# Side-chain preferences of a minibinder against arsenate reductase

The target is arsenate reductase from *Escherichia coli*, the enzyme that reduces arsenate to arsenite. Its site combines an arginine-rich region of loops and helices with a neighbouring nonpolar patch, and the design addressing it is a 66-residue minibinder.

Target sequence: MSNITIYHNPACGTSRNTLEMIRNSGTEPTIILYLENPPSRDELVKLIADMGISVRALLRKNVEPYEQLGLAEDKFTDDQLIDFMLQHPILINRPIVVTPLGTRLCRPSEVVLDILQDAQKGAFTKEDGEKVVDEAGKRLK

Starting binder sequence: QRKMNPSELIRFERKMLEKYYAYKAAVAAGLVKAKKAGGEDEDNEPISDNYAADTRKRLEALLAAQ

Predicted starting complex, target first:
Amino acid sequence: MSNITIYHNPACGTSRNTLEMIRNSGTEPTIILYLENPPSRDELVKLIADMGISVRALLRKNVEPYEQLGLAEDKFTDDQLIDFMLQHPILINRPIVVTPLGTRLCRPSEVVLDILQDAQKGAFTKEDGEKVVDEAGKRLK
Amino acid sequence: QRKMNPSELIRFERKMLEKYYAYKAAVAAGLVKAKKAGGEDEDNEPISDNYAADTRKRLEALLAAQ
């Protein structure tokens, strides 16, 4: 139906919940396993601009390259941070979702509901039991 | 950047089930401690029983369409 892309990490609960909410709207998205198939530099720059966040806001902390490169230090340009993300895709926070309504870093996963054109086909509950949409279609989060 | 073809989707869904069963086996063998599934913490979280069930249904539908 809609043209939806998710930059997905299957090991991440946030990324899995986001994927399932897209599917629960009736669309199978284009799934980009960005750890294996990272975006090009131009694509990453556009994603960040479209998300409306800083380059640093996209950095994933608590991963080996973040610590080893000293990325907590305020001594890197945006271009340098982007280059690090391309060299070490694990540094790219997830999931990023692109729809006709916008581009978002879906953390928490229910943020994806802001950019889906189609309603949830039924209630949605996260893997850990947290309810997001009830049987009447009312958004609870 | 293209949608996965049916063969790629089948492999993707199979890998999800393999991860699920590997985790369950490791817990049963005492190699890892059972964790609550499906959180949205920064760390990896185990796949829930419900997610695995939905994955099995999706995989069956993909295979039937071949």

The binder's amino terminus lies along target Thr30 to Leu33, its helices meet target Leu19, Glu20 and Arg23, and its long acidic loop passes target Ala11, Arg16 and Arg94. All structures and effects on binding described here are computed, not measured. Each candidate modifies the incumbent, the best design so far, and replaced positions always belong to the binder.

## 1. Position 44

Aspartate in place of Asn44 leaves predicted binding about level. It keeps the contact with target Ala11 and adds salt bridges to target Arg60 and Arg94, while binder Gln1 loses its hydrogen bond to target Tyr7. Despite the complementary charge, the starting design remains the incumbent.

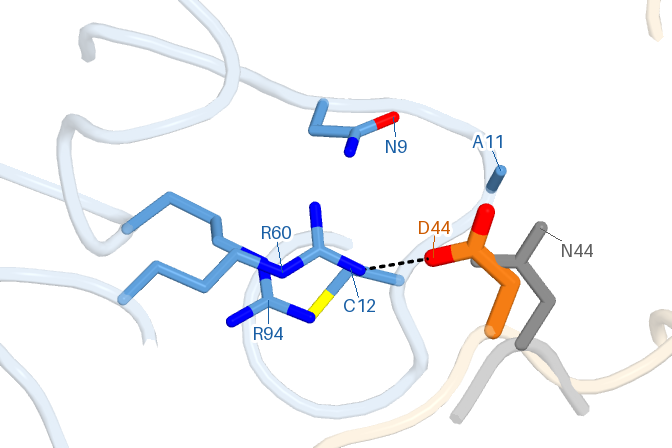
Aspartate (orange) in place of Asn44 (gray), with target residues including Ala11, Arg60 and Arg94 in blue. Throughout, dashed lines are the polar contacts of just the one model drawn; the text counts only contacts that most of the models share.

## 2. Positions 38, 39 and 48

Asparagine in place of Gly38, histidine in place of Gly39 and lysine in place of Ser48 are together expected to hurt. His39 gains hydrogen bonds to target Arg107 and Asp128, but position 48 loses its side-chain bond to target Glu127. That loss or reduced loop flexibility could be responsible.

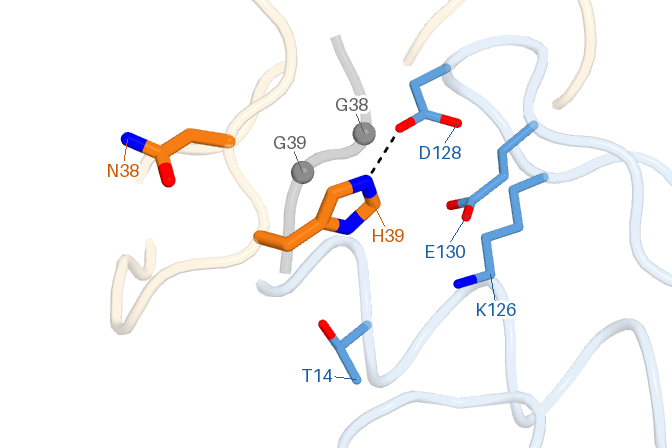
Asparagine and histidine in place of Gly38 and Gly39 near target Lys126 and Asp128, with the old binder superimposed.

## 3. Positions 40, 42 and 47

Isoleucine in place of Glu40, tryptophan in place of Glu42 and lysine in place of Ile47 are strongly disfavored by the calculation. No reliable complex emerges. Previously, Glu40 bonded to target Asn17, Ser109 and Lys126, the Glu42 backbone to target Arg94, and Ile47 rested against target Arg16; their contributions cannot be separated here.

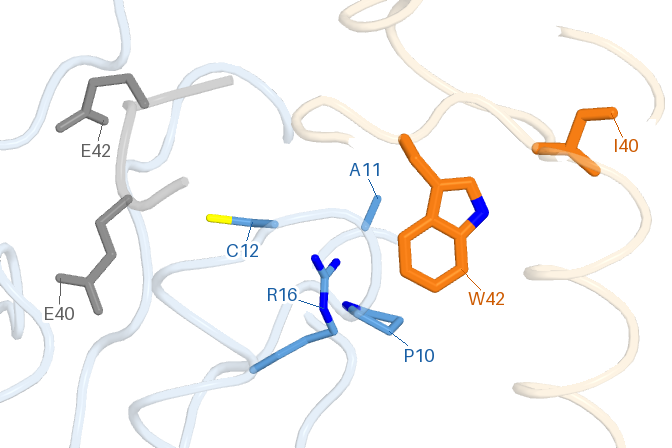
Isoleucine and tryptophan in place of Glu40 and Glu42, with target Ala11 and Arg16 and the old binder overlaid.

## 4. Positions 36, 39 and 44

Serine in place of both Lys36 and Gly39, with aspartate in place of Asn44, makes little predicted difference. Neither serine engages the target firmly. Asp44 again pairs with target Arg60 and Arg94, again without displacing the incumbent.

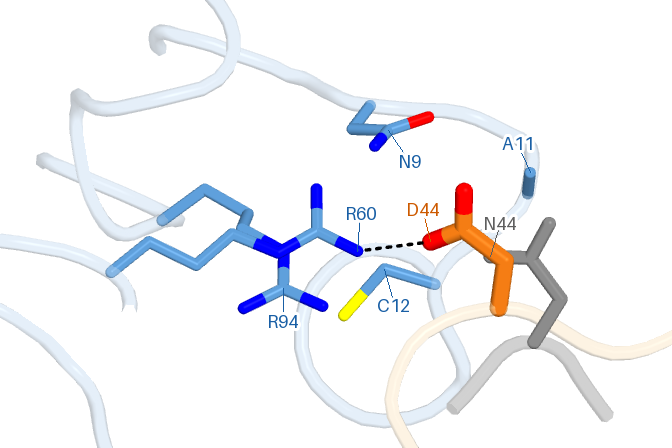
Aspartate in place of Asn44 beside target Ala11, Arg60 and Arg94.

## 5. Position 16

Glutamate in place of Met16 is probably disfavored by the calculation. Both residues lie against target Pro10, but a charged group plausibly suits that nonpolar ring less well than methionine does.

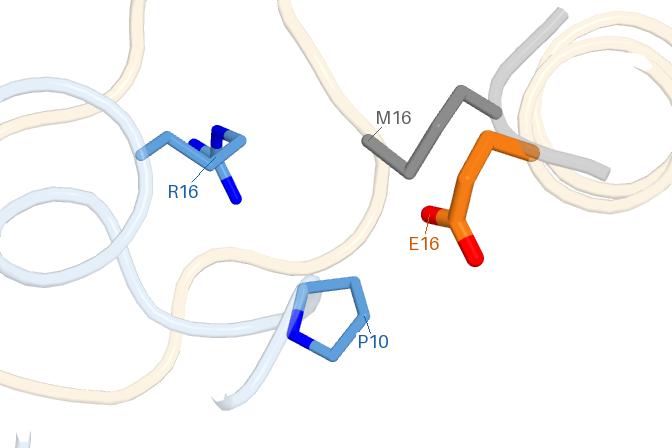
Glutamate in place of Met16, with target Pro10 and Arg16.

## 6. Position 42

With serine in place of Glu42, the prediction is essentially unchanged. The backbone hydrogen bond to target Arg94 fades to a glancing contact, while binder Glu40 gains a salt bridge to target Arg107. The glutamate at position 42 appears dispensable.

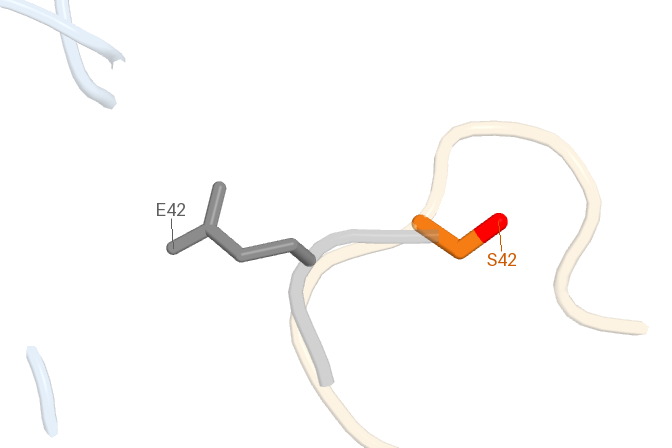
Serine in place of Glu42, with the old binder laid over the new pose.

## 7. Position 1

Leucine in place of Gln1 is expected to hurt. It still touches target Ile32 but cannot reproduce the hydrogen bonds to target Tyr7 and Glu43. Since neutral candidates also lose the Tyr7 bond, Glu43 is the likelier explanation.

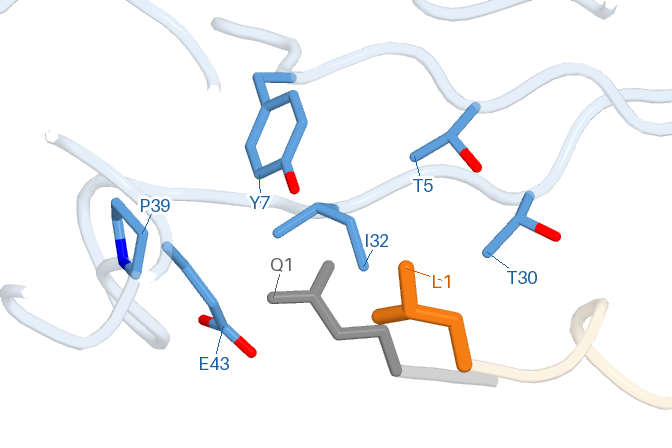
Leucine in place of Gln1 near target Tyr7, Ile32 and Glu43.

## 8. Position 45

Asparagine in place of Glu45 is expected to help, and this candidate becomes the incumbent. Its backbone keeps the hydrogen bond to target Arg16 and gains another to the backbone of target Ala11. Nearby, binder Asp41 and Asn44 gain bonds to target Arg107 and Arg94, respectively. A shorter, neutral side chain may let the loop settle closer.

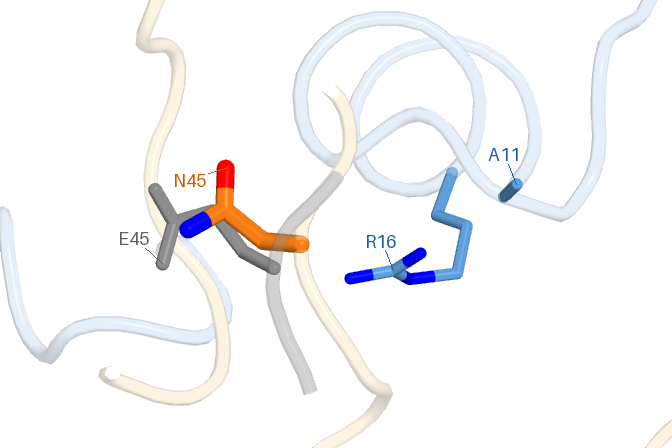
Asparagine in place of Glu45 beside target Ala11 and Arg16.

## 9. Position 47

Threonine in place of Ile47 is expected to hurt severely. The binder can no longer be placed with confidence. Isoleucine lies against target Arg16, presumably covering the hydrocarbon portion of that side chain, which the smaller, more polar threonine would do poorly.

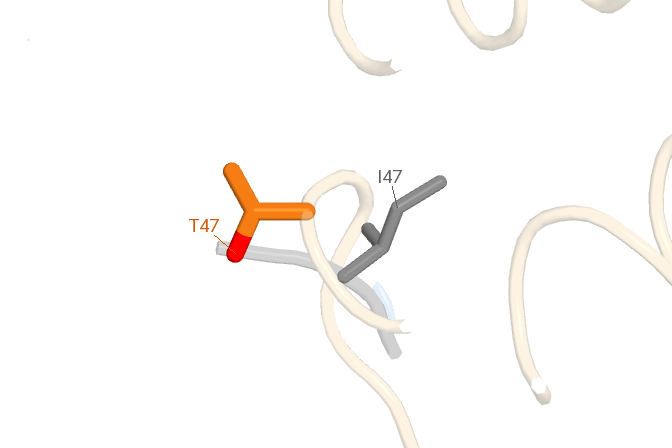
Threonine in place of Ile47, with the old binder superimposed on the new pose.

## 10. Positions 16, 31 and 44

Combining aspartate in place of Met16, lysine in place of Leu31 and aspartate in place of Asn44 is roughly neutral in the calculation. Asp44 forms salt bridges to target Arg60 and Arg94, Asp16 only grazes target Pro10, and position 31 still has no lasting contact. A gain and a loss may cancel.

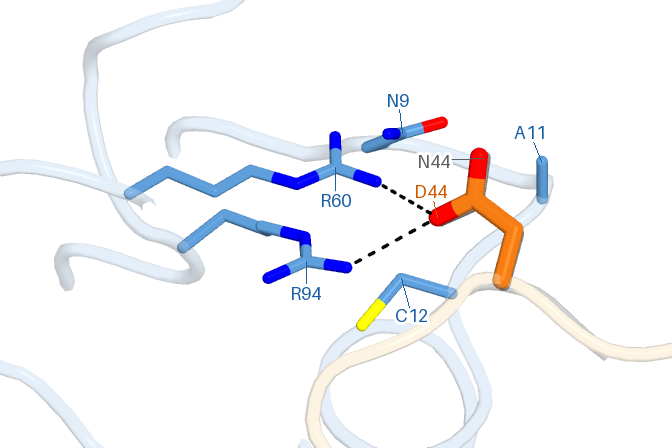
Aspartate in place of Asn44 among target Ala11, Arg60 and Arg94.

## 11. Position 44

Aspartate in place of Asn44, now alone, is slightly favored by the calculation and joins Asn45 in the incumbent. Hydrogen bonds to target Arg60 and Arg94 become salt bridges, and the binder's Asn45 side chain gains a bond to target Arg16. Since this replacement is neutral in the starting design, its benefit may depend on removing the adjacent Glu45.

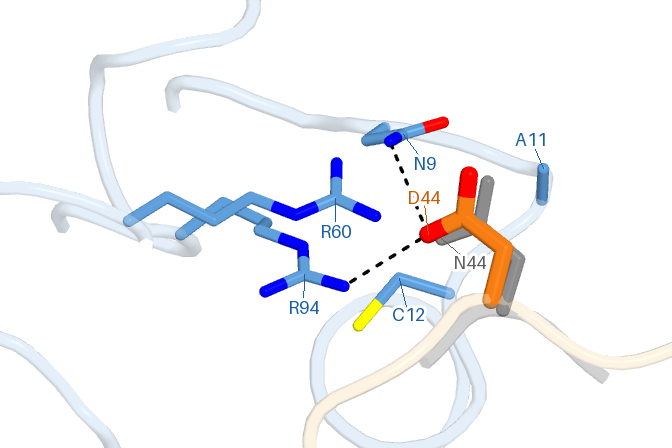
Aspartate in place of Asn44, with target Cys12, Arg60 and Arg94.

## 12. Position 47

Aspartate in place of Ile47 is heavily disfavored by the calculation, which finds no dependable arrangement. Although a carboxylate could in principle pair with target Arg16, opposite charge apparently cannot substitute for isoleucine's nonpolar contact.

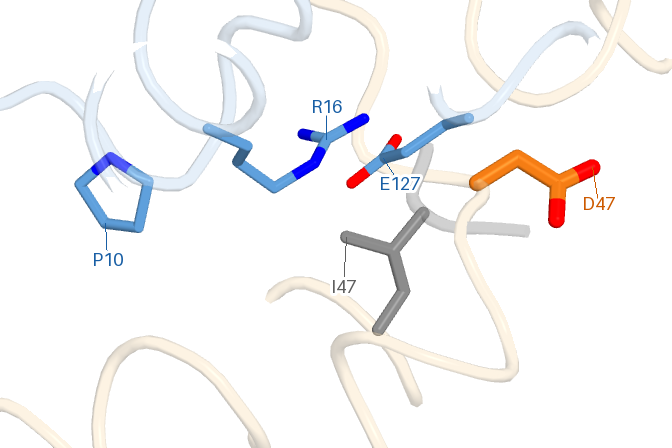
Aspartate in place of Ile47, with target Pro10, Arg16 and Glu127.

## 13. Positions 42, 43 and 47

Glutamine in place of Glu42, tyrosine in place of Asp43 and glutamate in place of Ile47 are expected to hurt greatly. The binder's placement becomes uncertain. Losing isoleucine against target Arg16 could suffice, given the single replacements there, although the other changes may contribute.

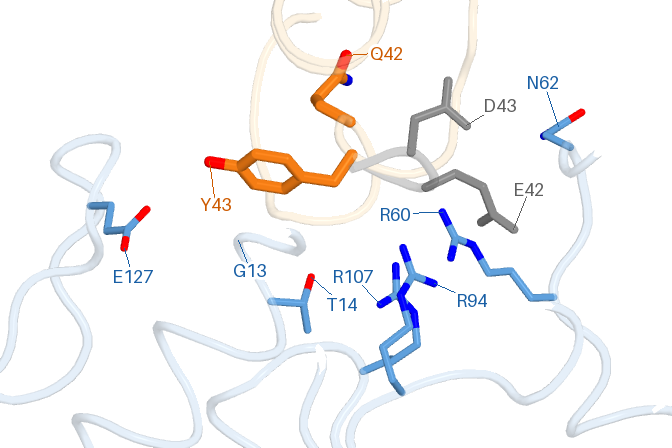
Glutamine and tyrosine in place of Glu42 and Asp43, with target Arg60, Arg94 and Arg107.

## 14. Position 5

Serine in place of Asn5 has no appreciable predicted effect. Neither residue holds a steady contact with the target, and the shifts elsewhere bring no net advantage.

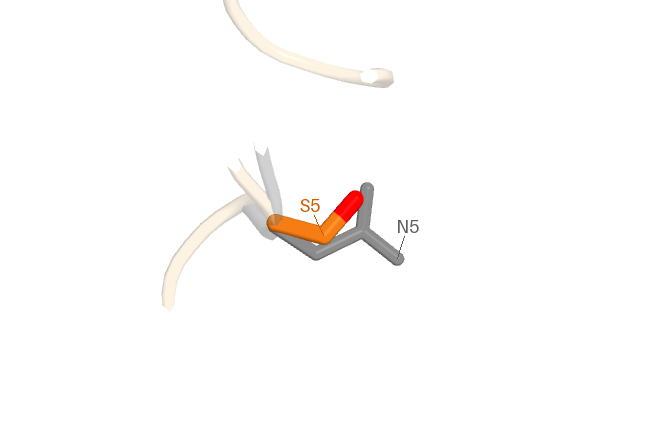
Serine in place of binder Asn5.

## 15. Position 42

Aspartate in place of Glu42 is expected neither to help nor to hurt. It retains the backbone bond to target Arg94 and adds a salt bridge to target Arg107. The contacts do not explain why this brings no gain.

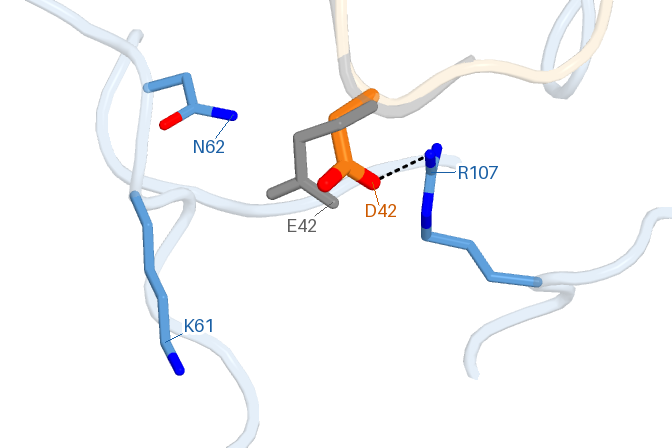
Aspartate in place of Glu42 near target Lys61, Asn62 and Arg107.

## 16. Positions 1, 45 and 50

Histidine in place of Gln1, serine in place of Asn45 and glutamine in place of Asn50 are together expected to help slightly, and all enter the incumbent. His1 keeps the contact with target Ile32 and adds packing and a hydrogen bond to target Glu43. Ser45 preserves asparagine's bonds to target Ala11, Gly13 and Arg16, while position 50 remains unengaged. His1 is a plausible contributor, but no candidate isolates it.

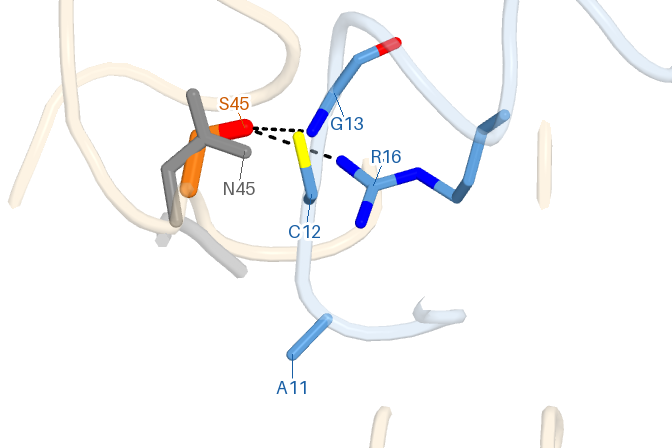
Serine in place of Asn45 beside target Ala11, Gly13 and Arg16.

## 17. Positions 2, 38 and 58

Tyrosine in place of Arg2, lysine in place of Gly38 and tryptophan in place of Arg58 are sharply disfavored by the calculation. No trustworthy pose results. Arg2 and Gly38 only brushed the target, so losing the salt bridge from Arg58 to target Glu20 is a reasonable, unproven explanation.

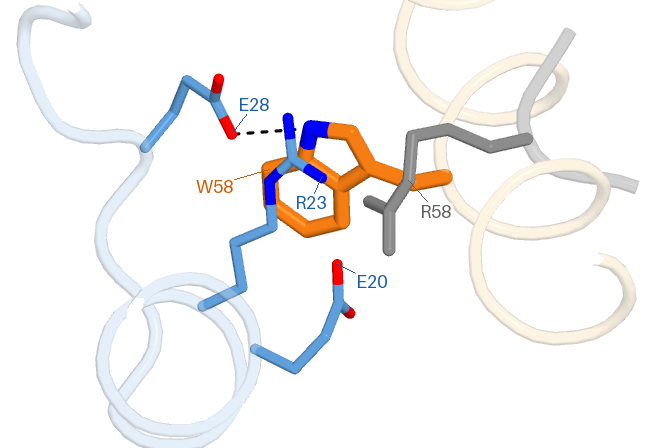
Tryptophan in place of Arg58, with target Glu20, Arg23 and Glu28.

## 18. Position 38

Serine in place of Gly38 leaves the prediction much the same. It makes no persistent contact, although binder Ala37 and Gly39 now reach target Asp128. Glycine therefore seems unnecessary here.

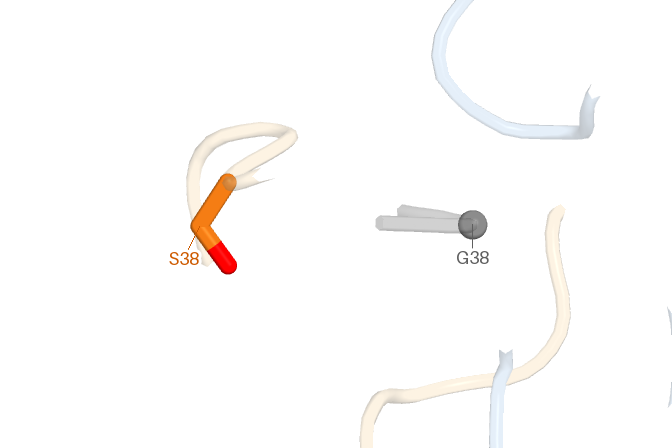
Serine in place of Gly38, with the old binder overlaid on the new pose.

## 19. Position 3

Histidine in place of Lys3 is disfavored by the calculation. The hydrogen bond to the backbone of target Glu28 survives, but packing against target Thr30 disappears. Lysine's long, flexible chain may be better able to provide both.

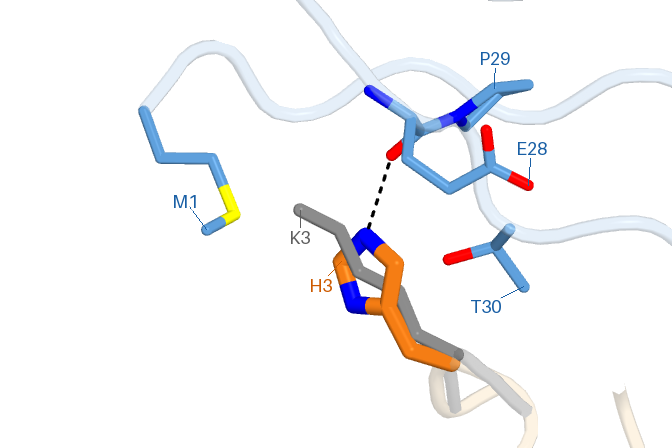
Histidine in place of Lys3 near target Glu28, Pro29 and Thr30.

## The resulting design and the target's preferences

The best design is candidate 16, which carries His1, Asp44, Ser45 and Gln50. The calculation strongly favors it over the start and predicts its interface with confidence.

Final binder sequence: HRKMNPSELIRFERKMLEKYYAYKAAVAAGLVKAKKAGGEDEDDSPISDQYAADTRKRLEALLAAQ

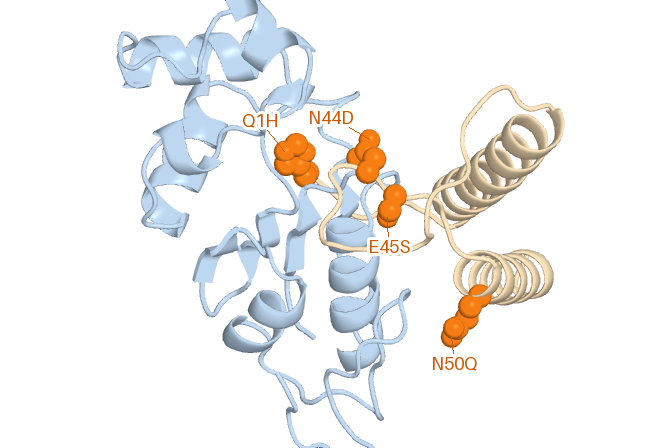
The final complex, with the target pale blue, the binder pale orange and side chains that differ from the start as orange spheres.

The predictions favor a binder whose long loop fits closely around target Ala11 and Arg16. This means nonpolar isoleucine at position 47, a short, neutral hydrogen-bonding residue at 45 and, more modestly, aspartate at 44 facing target Arg60 and Arg94. Elsewhere they favor a polar residue at position 1 near target Glu43, lysine at 3 and probably methionine at 16.

Other binder contacts persist but are never tested singly: Phe12 on the nonpolar patch, Glu13 with target Arg23, Glu40 with target Ser109 and Lys126, Ser48 with target Glu127, and Tyr51 and Arg58 with target Glu20. Binder positions 5, 38 and 42 tolerate the small polar residues tried there alone.

The predictions argue against leucine at position 1, histidine at 3 and, most strongly, a polar or charged side chain at 47. They also suggest that an extra salt bridge, even on this arginine-rich surface, is no guarantee of improvement.